Client: What chemical problem does this site pose?

Consultant: The target, a winged helix-turn-helix transcriptional regulator from Sphingomonadaceae, presents a long, mostly helical surface where oily side chains alternate with charged and polar ones. A binder has to cover the first kind while accommodating the second. Every structure and change in binding discussed here is computed, not measured.

Client: This is the target sequence: MTAALPSQAVFDAIADPVRRDILAALTERPAGVEEIAARFPISRPAVSRHLKLLLRAGLVARRESGRNNIYRIETAPLEAVRTWMNDIWQGRLALLKRIAEGDS

The starting design is a 77-residue minibinder: EEKKEDKKGETKEEKKEKKKKKKKRKKEAVKLFEELRKEQEALMPLMPFLSKILGDDSDKSWDNDMKKAEKYVKKLA

Backbone model:
Amino acid sequence: MTAALPSQAVFDAIADPVRRDILAALTERPAGVEEIAARFPISRPAVSRHLKLLLRAGLVARRESGRNNIYRIETAPLEAVRTWMNDIWQGRLALLKRIAEGDS
Amino acid sequence: EEKKEDKKGETKEEKKEKKKKKKKRKKEAVKLFEELRKEQEALMPLMPFLSKILGDDSDKSWDNDMKKAEKYVKKLA
């Protein structure tokens, strides 16, 4: 089957380099707002806003642990982006090959 | 002026038309190659990120594909 079209929310979320850095940090281990804020030169409210956007895009999942929320990365939407990009790319490469070889 | 048919079965007009079609194919191929290059440039910050997160070599694969694309365009030169 062709790859599902990734949502615009996913593309919007990963366009920001700060959110990409947060996602990369979460691949190391799940983390809460305090831990993430300690790693980046951004405020706790800014981290919370980024995590809210990532949560709505489906790029993180949230779990309650006592009084804190712990976030972990969800890679499935990113796998969809990669697959979609590769499918378009390979299709255009195949078309270029056909043009170069003189196929009608 | 021209013979009805040359020994190879191609007239001067047929050779001219074939050359026009090849030139059109080259123009088409160059345009598509430029589009591919622009897409690679636009996605430059995302490809290393996706490769890092997903643990694959997607950015190397695309670079190899661009080498193939350039080779196809050069065949029309």

In the first trial, does F49→W + S58→T impair the binder's hold on the target?

Consultant: No, predicted binding improves, and this becomes the parent sequence. In the binder's first helix, W49 keeps phenylalanine's contacts with target I14, R20, L23 and L78, while its ring NH adds a hydrogen bond to the R20 backbone. In the second helix, T58 rests against target R82, which serine only grazed. Either replacement could contribute.

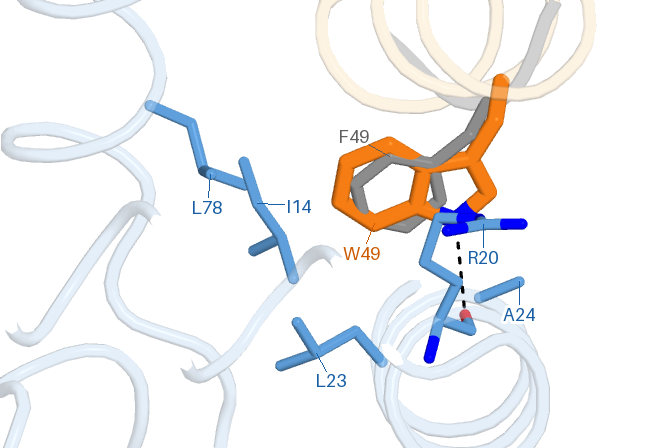
F49→W beside target I14, R20, L23, A24 and L78, with the old side chain gray, the new one orange and the target's residues blue. The close-ups each come from a single predicted structure, whose polar contacts are dashed; some don't hold up in repeat predictions, and the text doesn't count them.

Client: True or false: T58→Q + V73→A strengthens binding.

Consultant: False; modelled binding weakens, so the parent stays. Q58 gains a hydrogen bond to target N86, but A73, further along the second helix, no longer reaches target L96. That lost hydrophobic contact may outweigh the polar gain.

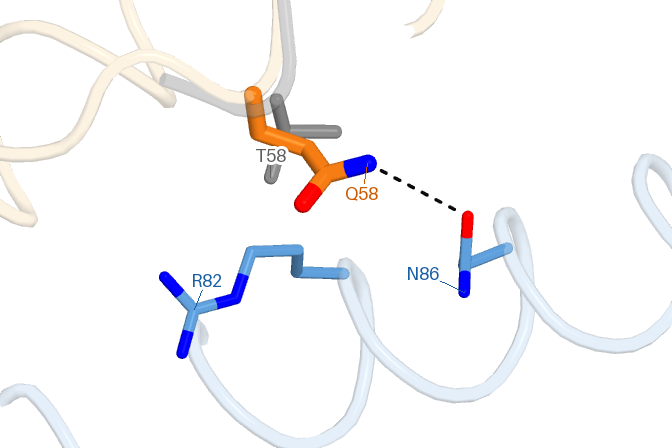
T58→Q with target R82 and N86.

Client: Can you tell me whether E28→Y + D56→W damages the interface?

Consultant: Yes, binding is predicted to suffer, and neither replacement is kept. Y28, in the first helix, touches target I99 just as glutamate did. In the binder's loop, W56 lies against target R82 and M85 but gives up aspartate's salt bridge to R82. Added bulk may be a poor substitute for that charge pair.

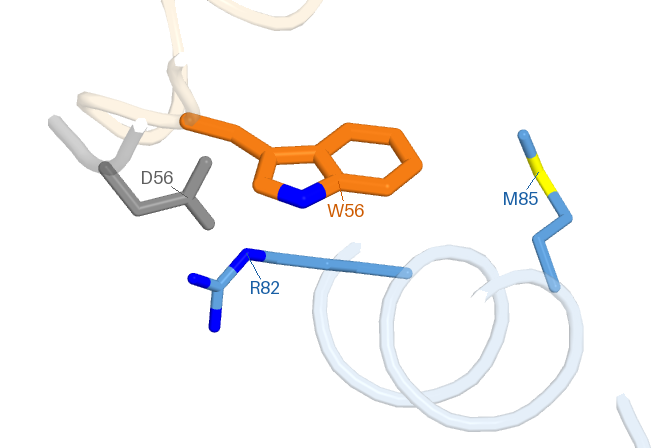
D56→W with target R82 and M85.

Client: In what direction, if any, would W49→F + D63→K move binding?

Consultant: Downward, by prediction, so the parent stands. F49 retains the same target neighbors but cannot donate the hydrogen bond to R20. Binder position 63 has no steady target contact either way, which points toward the lost bond, although the charge reversal could act indirectly.

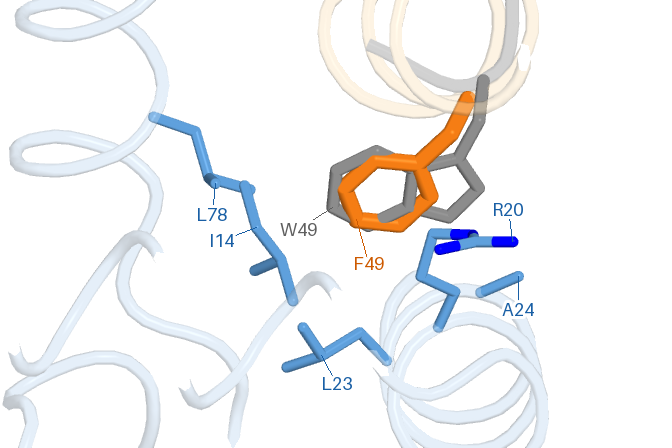
W49→F among target I14, R20, L23, A24 and L78.

Client: Would the L36→D + Y72→R variant bind less well than the parent sequence?

Consultant: Yes, far less well in the model, and it is dropped. The parent's L36 nestles against target W89 and R92, and its Y72 against K97. The variant has no reliably predicted placement, so its contacts are unknown. Burying a carboxylate by an aromatic ring, or bringing arginine near lysine, could each be costly.

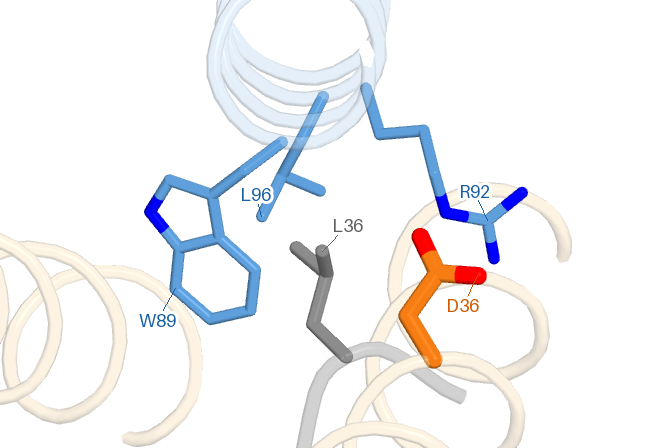
L36→D, superimposed on the parent's pose, with target W89, R92 and L96.

Client: Does L36→K + W62→F impair binding?

Consultant: Yes, predicted binding is impaired, and the parent remains. K36 reaches target I88 as well as W89 and R92, but puts a positive charge close to that arginine. In the second helix, F62 touches target M85 and I88, losing tryptophan's contact with W89 and hydrogen bond to N86. Repulsion and the missing bond are both plausible causes.

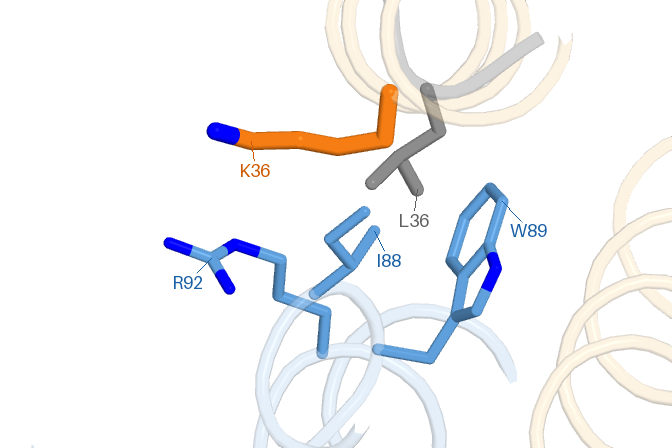
L36→K with target I88, W89 and R92, the old binder superimposed on the new pose.

Client: True or false: L32→F + E39→I strengthens binding.

Consultant: True, computed binding improves, making this the new parent. Both sit in the first helix. F32 extends leucine's contacts with target L95 and L96 to R92 and I99. I39 trades a salt bridge with target R92 for contact with W89. Broader hydrophobic coverage probably helps, and binder E35 still pairs with R92.

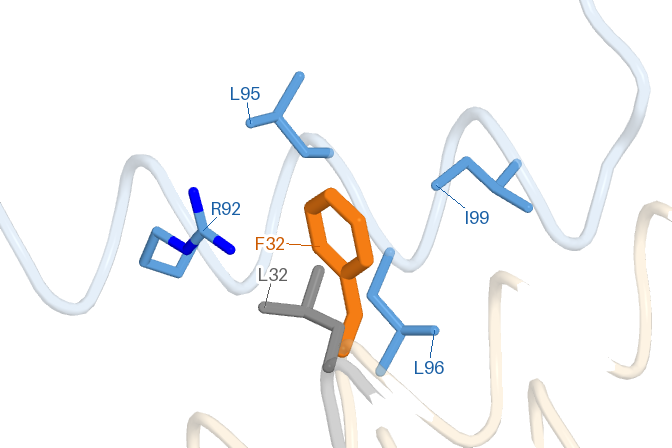
L32→F with target R92, L95, L96 and I99.

Client: Could you say whether E35→W + L54→H damages the interface?

Consultant: Yes, the model has binding suffering badly, so both are rejected. W35 abandons the salt bridge to target R92 and meets W84. H54, late in the first helix, hydrogen-bonds to target E79 but loses leucine's contacts with T75 and L78. The whole binder shifts, and its R25 loses hydrogen bonds to the target backbone, suggesting that one or both original residues help position it.

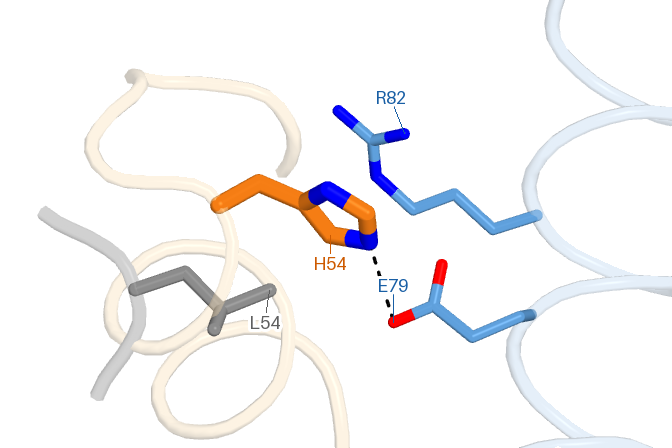
L54→H with target E79 and R82, the old binder overlaid on the new pose.

Client: Which way, if any, would L43→V + W62→L move binding?

Consultant: Sharply downward in the prediction; the parent is unchanged. V43, in the first helix, still touches target M85. L62 keeps target W89 but loses M85 and the hydrogen bond to N86. Two smaller side chains may leave the region around M85 underfilled.

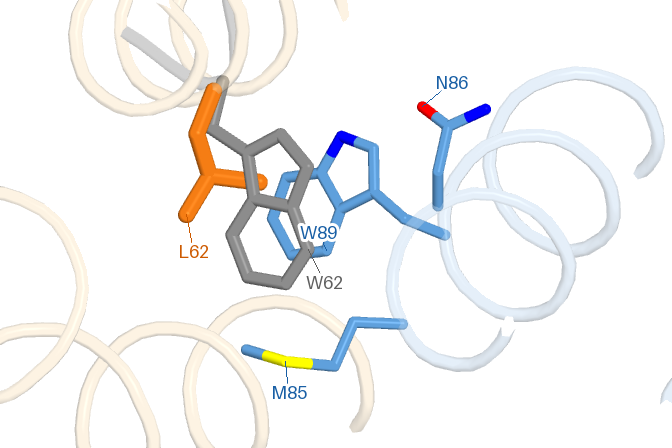
W62→L with target M85, N86 and W89.

Client: Would E28→V + D65→M bind less well than the parent sequence?

Consultant: Yes, it is expected to bind much less well and is set aside. V28 only brushes target I99. M65, in the second helix, lies against target W89, Q90 and L93, but loses aspartate's hydrogen bonds to the first two. This spot may need a polar partner despite its oily neighbors.

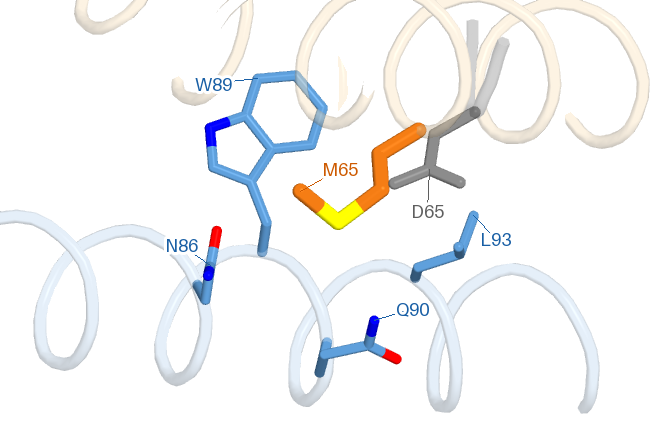
D65→M with target N86, W89, Q90 and L93.

Client: Does L43→R + L54→F impair binding?

Consultant: Yes, severely according to the model, so the parent stays. R43 still meets target M85, and F54 keeps leucine's target neighbors T75, L78, E79 and R82, so those contacts explain little. A charge beside methionine or a crowded ring might be responsible; binder W62 also loses its bond to target N86.

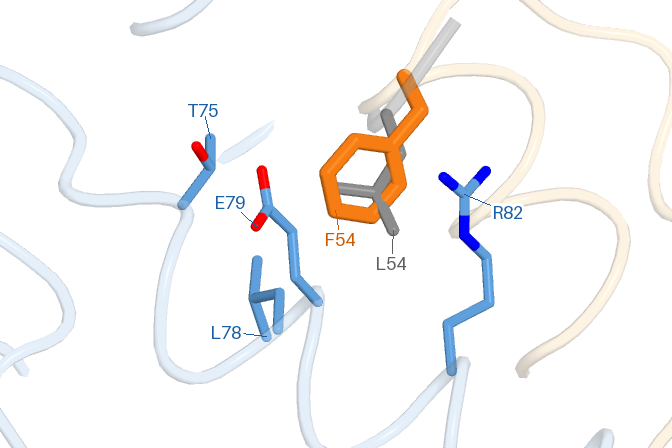
L54→F with target T75, L78, E79 and R82.

Client: True or false: L46→M + D56→S strengthens binding.

Consultant: False; predicted binding gets much weaker, and neither is retained. M46, in the first helix, keeps target I14 but loses M85. S56 offers target R82 a neutral hydrogen bond in place of the salt bridge. As with tryptophan there, removing the negative charge may be costly.

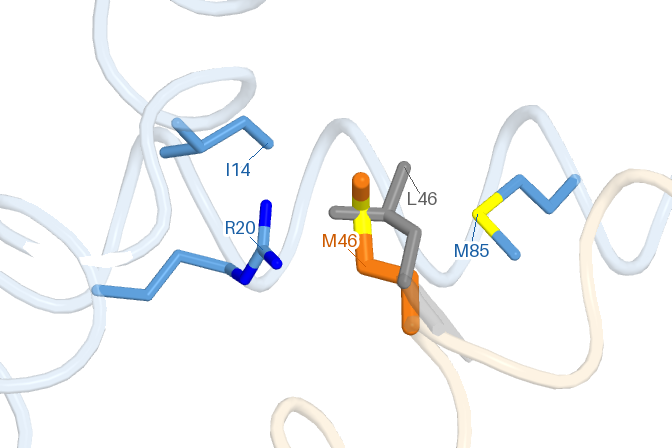
L46→M with target I14, R20 and M85.

Client: Can you tell me whether F32→M + P45→Y damages the interface?

Consultant: No, computed binding holds about level, and the parent is kept. M32 retains target L95 and L96 but loses R92 and I99. Y45, in the first helix, leans on target R20, which proline scarcely reached. The loss and gain may cancel, or both may be small.

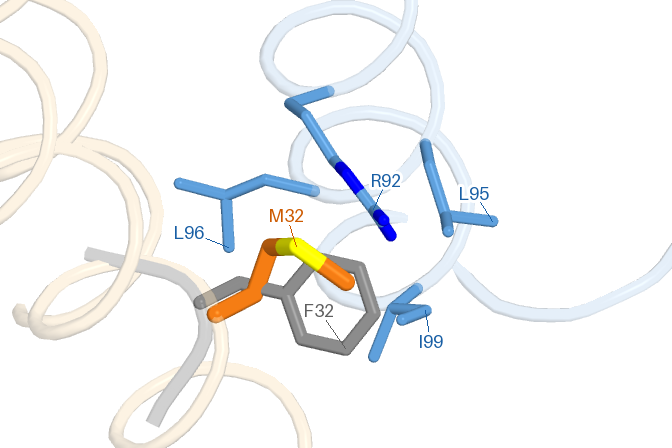
F32→M with target R92, L95, L96 and I99.

Client: In what direction, if any, would E28→W + W49→Q move binding?

Consultant: In neither; predicted binding stays about where it is, and so does the parent. W28 keeps the contact with target I99. Q49 loses target I14, L23 and L78 yet still hydrogen-bonds to R20. Given the phenylalanine result, that bonding may matter more than ring size, though W28 could be compensating.

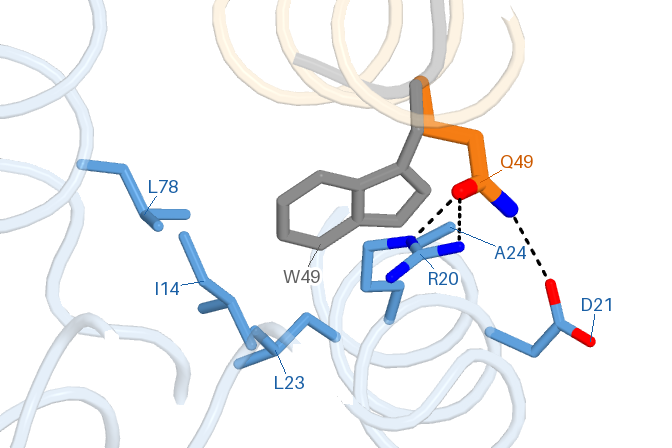
W49→Q with target I14, R20, D21, L23, A24 and L78.

Client: Would A29→M + L43→R bind less well than the parent sequence?

Consultant: Yes, far less well by prediction, and it is discarded. In the first helix, M29 reaches target L96, I99 and A100, where alanine hardly made contact, while binder L76 loses A100. R43 again sits against target M85. Both variants carrying it fare badly, which casts suspicion on a charge there without isolating it.

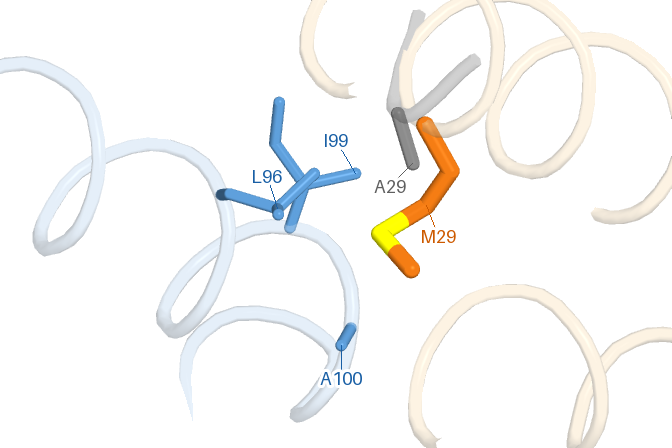
A29→M with target L96, I99 and A100.

Client: Does L43→F + M47→L impair binding?

Consultant: No, modelled binding improves, and both are carried forward. F43 keeps target M85 and adds W84, while L47, a helical turn away, preserves methionine's contact with M85. Binder I39 also gains target I88 and R92, though D65 loses its bond to Q90. A large nonpolar ring seems to suit this patch, but the pair shares the credit.

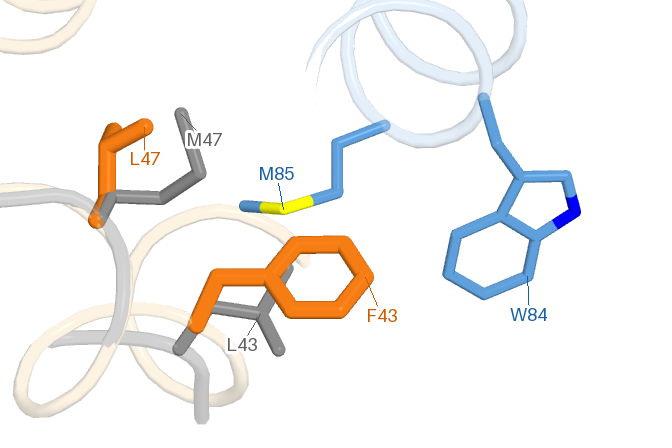
L43→F + M47→L with target W84 and M85.

Client: Which design comes out best overall?

Consultant: That one, combining L32→F + E39→I + L43→F + M47→L + F49→W + S58→T. It is predicted to bind far better than the start, with a confidently modelled interface.

Its sequence is: EEKKEDKKGETKEEKKEKKKKKKKRKKEAVKFFEELRKIQEAFMPLLPWLSKILGDDTDKSWDNDMKKAEKYVKKLA

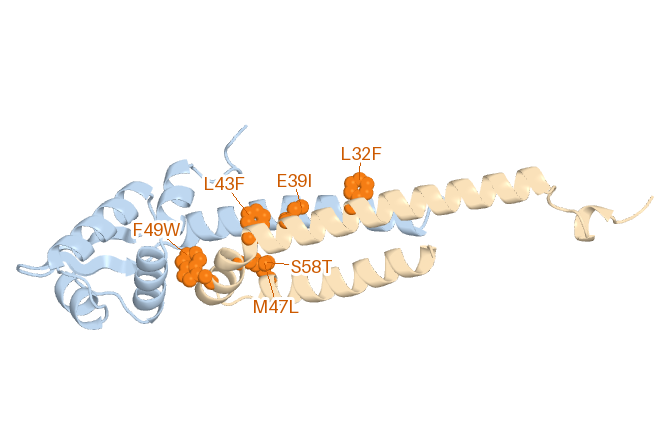
The whole final complex, with the target pale blue, the binder pale orange and side chains that differ from the start as orange spheres.

Client: What does this target want from a binder?

Consultant: The predictions favor a hydrophobic stripe along the binder's first helix: F32 against target L95, L96 and I99, L36 and I39 around target W89, F43 and L47 over target M85, and leucines at binder positions 46, 50 and 54 covering target I14 and L78.

They also favor specific polar partners. Binder E35 and D56 pair with target R92 and R82, and binder R25 bonds to the backbone of target I99 and A100. Binder W62 and D65 hydrogen-bond to target N86 and W89, and position 49 appears to want a side chain that can bond to target R20.

Since replacements came in pairs, the warnings are inferences. The predictions discourage charge at binder positions 36 and 43, smaller side chains at 62, rings at 54, and loss of the acids at 35, 56 and 65.